# Minibinder substitutions against a streptococcal YbgA family protein

The helical site on this YbgA family protein from Streptococcus mixes aromatic rings and small aliphatic side chains with polar and acidic groups. A binder has to cover the nonpolar surface while leaving those groups access to water or a suitable partner. All structures and outcomes here are computed, and none has been confirmed by experiment.

Target sequence: MTNHHLKKAQKEWAYHKYWVMGHSQYHYNQIRLLFKGNEWDTDKDDLFWSYIEDAKTLEPTKETLTTAFQHMWGYFKKEATSNEKVAYKTYIENAFFYQKELAQLIKELAVKYQKDYLFNSKFFDEGF

Starting binder, 71 residues: SAKKELEKLQKKYPTKEVKSFVRFLLSKGGKLSEKDLKEMKRMMKELEANGVTKIDVALAIQYFNEIIKAQ

The starting binder meets the site with two helices. Helix 3 lies against target F97, Y98 and E101, while helix 4 runs along target N83, V86, A87, T90 and Y91. Each design alters the best design so far, which at first is the starting binder.

1. Predicted binding with L37->Y/K41->Q worsens sharply. Beforehand, binder L37 and K41 both rest on target F97, and K41 also makes a hydrogen bond to the F97 backbone and a salt bridge with target E101. The variant cannot be placed reliably on the target. Added bulk or lost charge could be responsible, and this pair does not separate them.

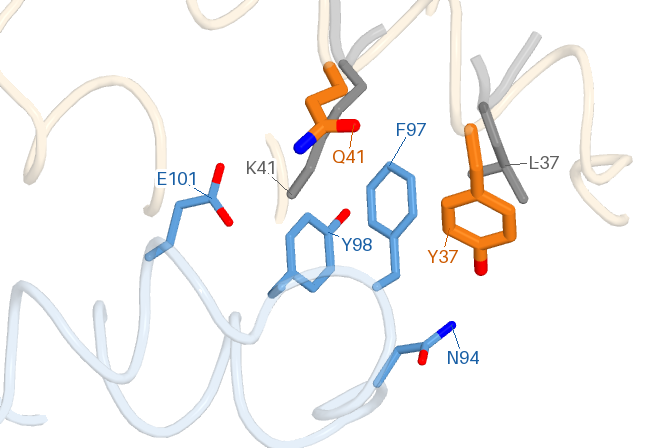
Binder substitutions L37->Y/K41->Q beside target N94, F97, Y98 and E101, with old side chains gray, new ones orange and target residues blue. Dashes in these pictures mark polar contacts in a single prediction; the description keeps to bonds found in a majority of the models.

2. The binder is changed by A58->S/I61->W, and what follows is a severe impairment of modelled binding. Binder A58 sits against target A87, T90 and Y91, with its backbone hydrogen-bonded to Y91, and binder I61 touches target T90 and Y98. No dependable complex emerges for the variant. A hydroxyl and a bulky indole may each fit poorly where the helices approach closely.

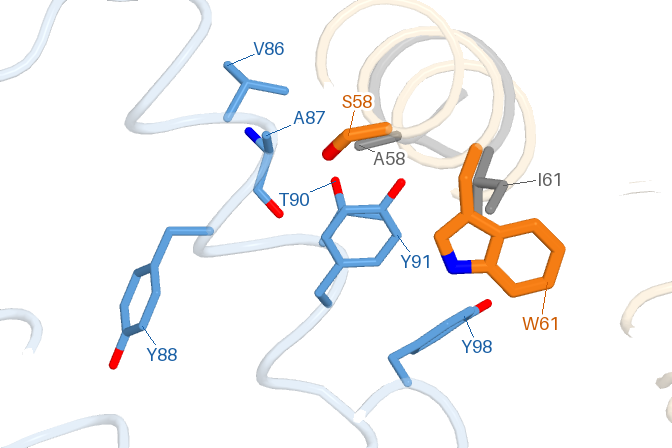
A58->S/I61->W laid onto the earlier pose, near target V86, A87, T90, Y91 and Y98.

3. The outcome of L37->K/I55->V is a predicted loss of binding to the target. Binder K37 still lies on target F97, V55 keeps target N83 and A87, and binder L59 gains a contact with N83. Both substitutions reduce hydrophobicity, but the contacts themselves do not explain the loss.

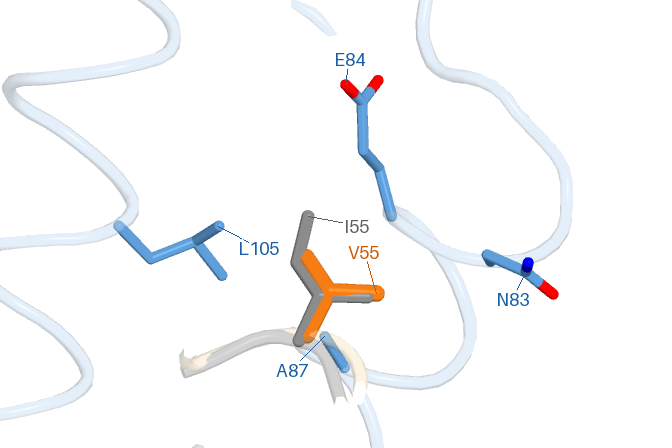
I55->V beside target N83, E84, A87 and L105.

4. Computed binding to the target, given Q62->H, rises greatly. Histidine touches target V86, as glutamine does. New contacts appear elsewhere: binder M40 with target F97, binder I55 with target L105, and binder L59 with target N83. The flat, less flexible ring may seat better on the valine and help both helices settle. H62 is carried forward.

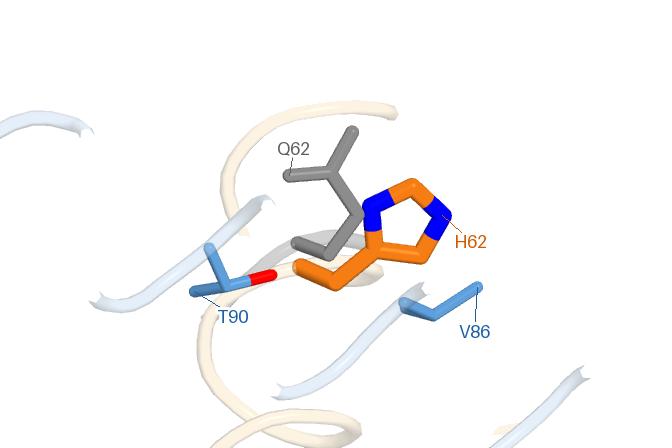
Q62->H beside target V86 and T90.

5. Against the best design so far, the A60->L/F64->T variant wins on predicted affinity. Neither position contacts the target consistently, before or after. A close approach of like charges, binder K45 and target K100, disappears. The benefit may be indirect, through the packing of the binder's own helices, and cannot be assigned to either substitution. Both are kept.

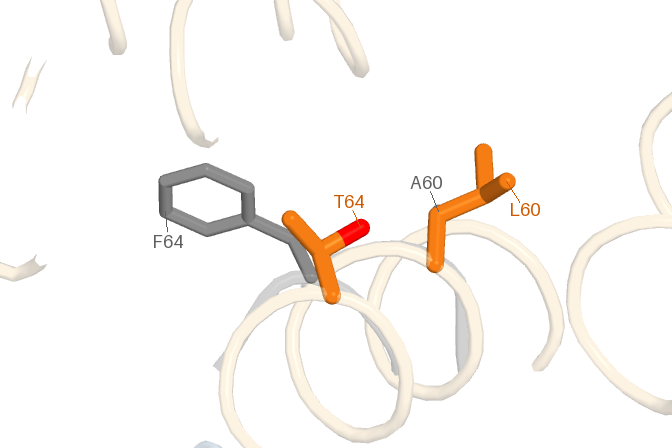
A60->L/F64->T, with no target residue near enough to be drawn.

6. Taken as a pair, K54->L/H62->M appears binding-neutral in the prediction. Binder L54 retains the backbone hydrogen bond to target Y91 and the contact with Q104, and adds E101. Binder M62 stays on target V86, while binder K45 again nears target K100. The substitutions may each be tolerated or may offset one another, and neither is kept.

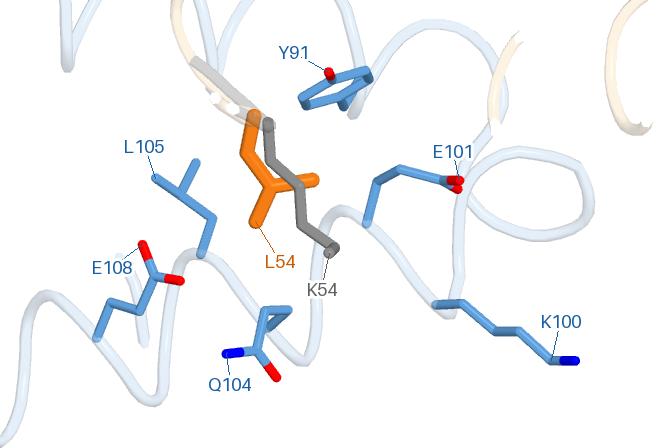
K54->L among target Y91, K100, E101, Q104 and L105.

7. Modelled binding with L37->F/A58->L worsens greatly. Binder F37 reaches target N94 and Y98 as well as F97. Binder L58 keeps alanine's neighbours but loses the backbone hydrogen bond to target Y91. The binder shifts: its M40 leaves F97 and Y98, and its K41 no longer rests against F97. New salt bridges, from binder E66 to target K89 and binder K69 to target E93, do not compensate. The larger side chains plausibly lever the helices out of place.

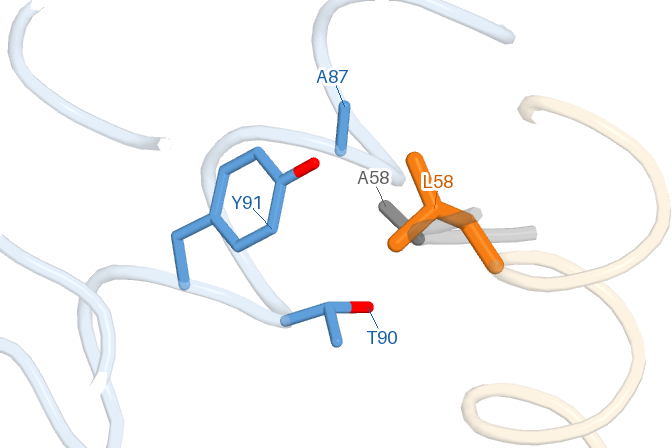
A58->L against target A87, T90 and Y91.

8. The binder is changed by K41->R/I55->G, and a large impairment of binding is predicted. Binder R41 preserves lysine's interactions with target F97 and E101, and binder M44 gains contact with F97. Glycine, however, gives up isoleucine's hold on target N83, A87 and L105. That missing side chain, with glycine's tendency to destabilize helices, is the likelier cause, although it is not tested alone.

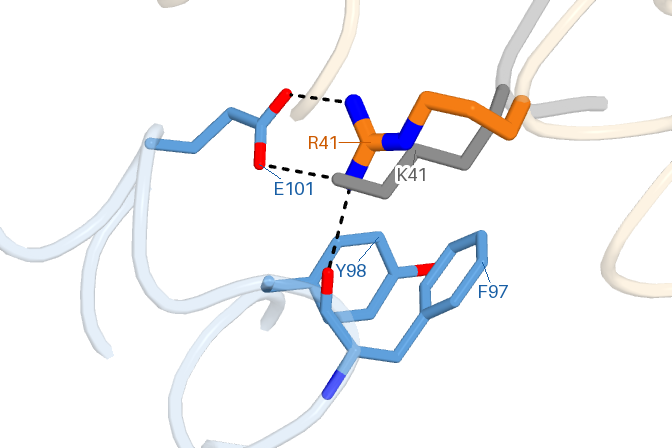
K41->R beside target F97, Y98 and E101.

9. The outcome of E48->R/K54->V is a computed gain in binding. Binder V54 keeps the backbone hydrogen bond to target Y91 and extends its packing from Q104 to Y91, E101 and L105. Binder E48 has no stable contact beforehand, and R48 only grazes target Q104 and E108. Snugger nonpolar packing and a charge better suited to an acidic neighbourhood could both contribute. Both substitutions are carried forward.

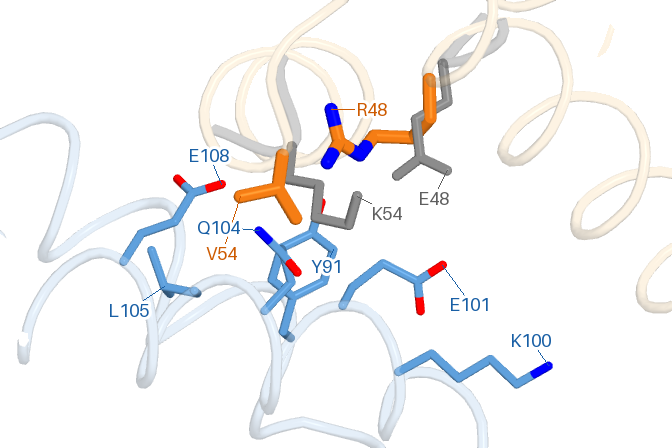
E48->R/K54->V near target Y91, E101, Q104, L105 and E108.

10. Taken on its own, T64->I appears neutral for predicted binding. Neither side chain makes lasting contact with the target, which may be why exchanging a polar branched residue for a nonpolar one matters little. T64 stays.

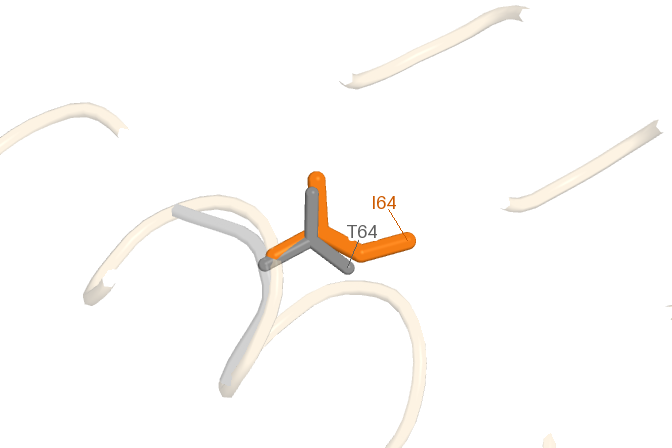
T64->I, with no target residue close enough to show.

11. Predicted binding with L37->K/K41->Q holds. Both new side chains lie on target F97, and binder Q41 keeps the hydrogen bond to its backbone while giving up the salt bridge with target E101. The bridge therefore seems dispensable here. This casts suspicion on the tyrosine in design 1, although that design has a different parent. Neither substitution is kept.

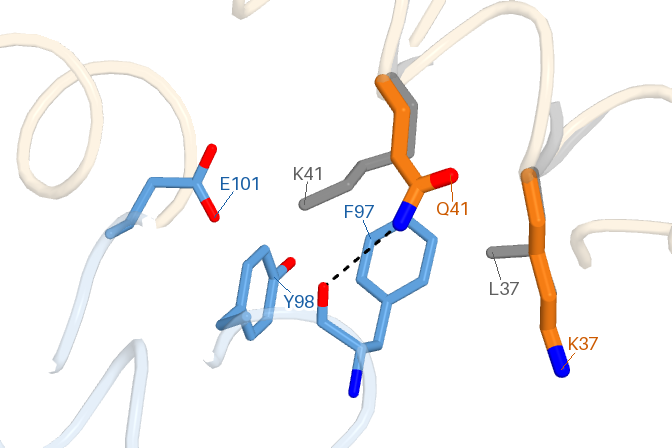
L37->K/K41->Q beside target F97, Y98 and E101.

12. The binder is changed by K41->Y/A58->W, and expected binding is badly impaired. The original residues engage target F97 and E101 from position 41, and A87, T90 and Y91 from position 58. The variant's placement is too uncertain to assign contacts. An indole probably cannot fit where a methyl group sits, though the tyrosine may also contribute.

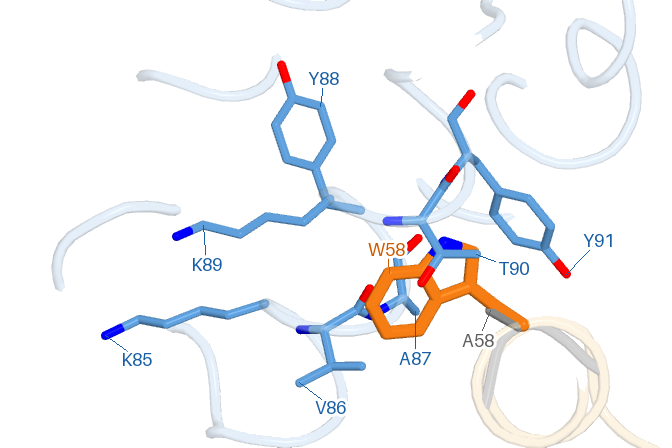
A58->W laid onto the earlier pose, beside target V86, A87, T90 and Y91.

13. The outcome of K41->R/I55->T is no real change in modelled binding. Binder R41 still touches target F97 but lacks both the hydrogen bond to its backbone and the salt bridge with E101. Binder T55 keeps target N83 and A87 and loses L105. Unlike glycine, threonine seems to preserve enough of isoleucine's branched shape. The pair is not carried forward.

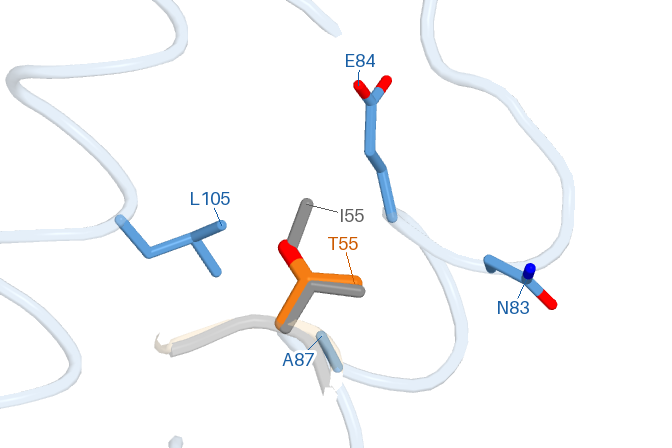
I55->T beside target N83, E84, A87 and L105.

14. Predicted binding, given A58->V/L59->T, drops steeply. Binder V58 still meets target A87, T90 and Y91 but loses the backbone hydrogen bond, and T59 lets go of target N83 and V86. Binder I55 also loses N83, and binder I61 loses target T90 and Y98. Valine may wedge helix 4 outward while threonine removes useful nonpolar surface.

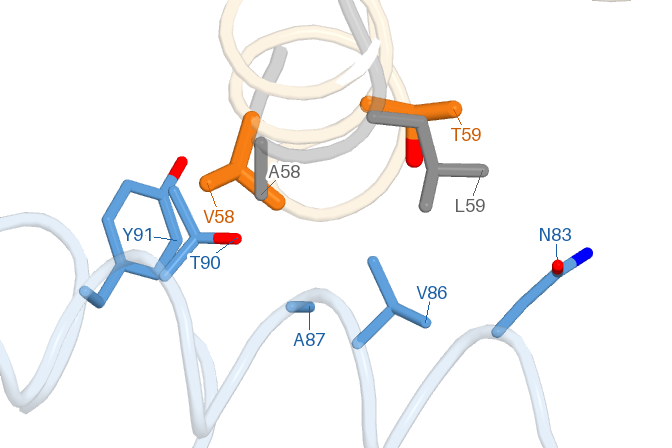
A58->V/L59->T against target N83, V86, A87, T90 and Y91.

15. Against the best design so far, the L37->K variant ties on computed affinity. Lysine lies on target F97 as leucine does, presumably through its methylene groups. This hints that I55->V accounts for the loss in design 3, but the parents differ and threonine is tolerated at 55 in design 13. L37 stays.

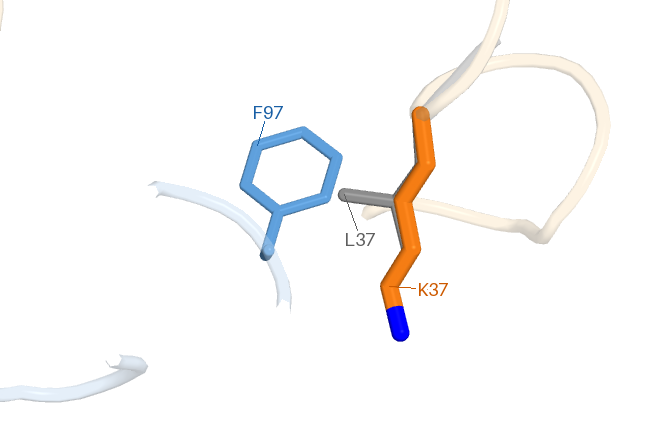
L37->K beside target F97.

16. Taken together, L37->K/M40->I appears to leave predicted binding level. Both positions stay in contact with target F97, while binder I40 lacks methionine's reach to target Y98. That contact seems to add little, and neither substitution is kept.

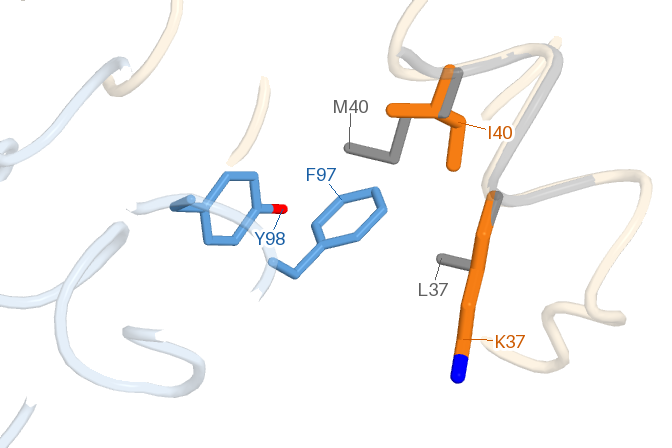
L37->K/M40->I beside target F97 and Y98.

The best overall is design 9, which carries E48->R/K54->V/A60->L/Q62->H/F64->T. It is predicted to bind far better than the starting binder, and its interface is modelled with confidence.

Final sequence: SAKKELEKLQKKYPTKEVKSFVRFLLSKGGKLSEKDLKEMKRMMKELRANGVTVIDVALLIHYTNEIIKAQ

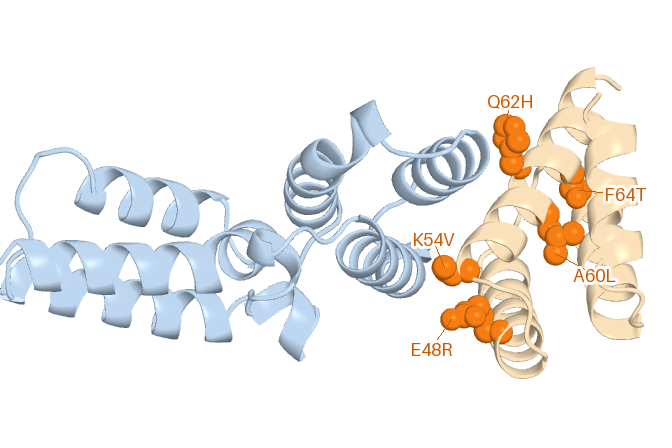
The whole final complex, with the target pale blue, the binder pale orange and the side chains that differ from the start as orange spheres.

The predictions favor a binder whose helix 4 lies close against target A87, T90 and Y91. Binder position 58 is best left as alanine, with its backbone hydrogen-bonded to Y91: every larger residue tried accompanies a large predicted loss, though always alongside a second substitution. Around it, the favored binder residues are histidine at 62 on target V86, valine at 54 (tested together with arginine at 48), and aliphatic side chains at 55, 59 and 61. Binder L60 and T64 help as a pair without steady target contact.

On helix 3, the predictions favor nonaromatic side chains at binder positions 37, 40 and 41 that cover target F97, and in the best design their charge seems secondary. The changes to avoid are added bulk at 58 and glycine at 55. Aromatic residues at 37, 41 or 61 and threonine at 59 are also suspect, although they too appear only in paired substitutions.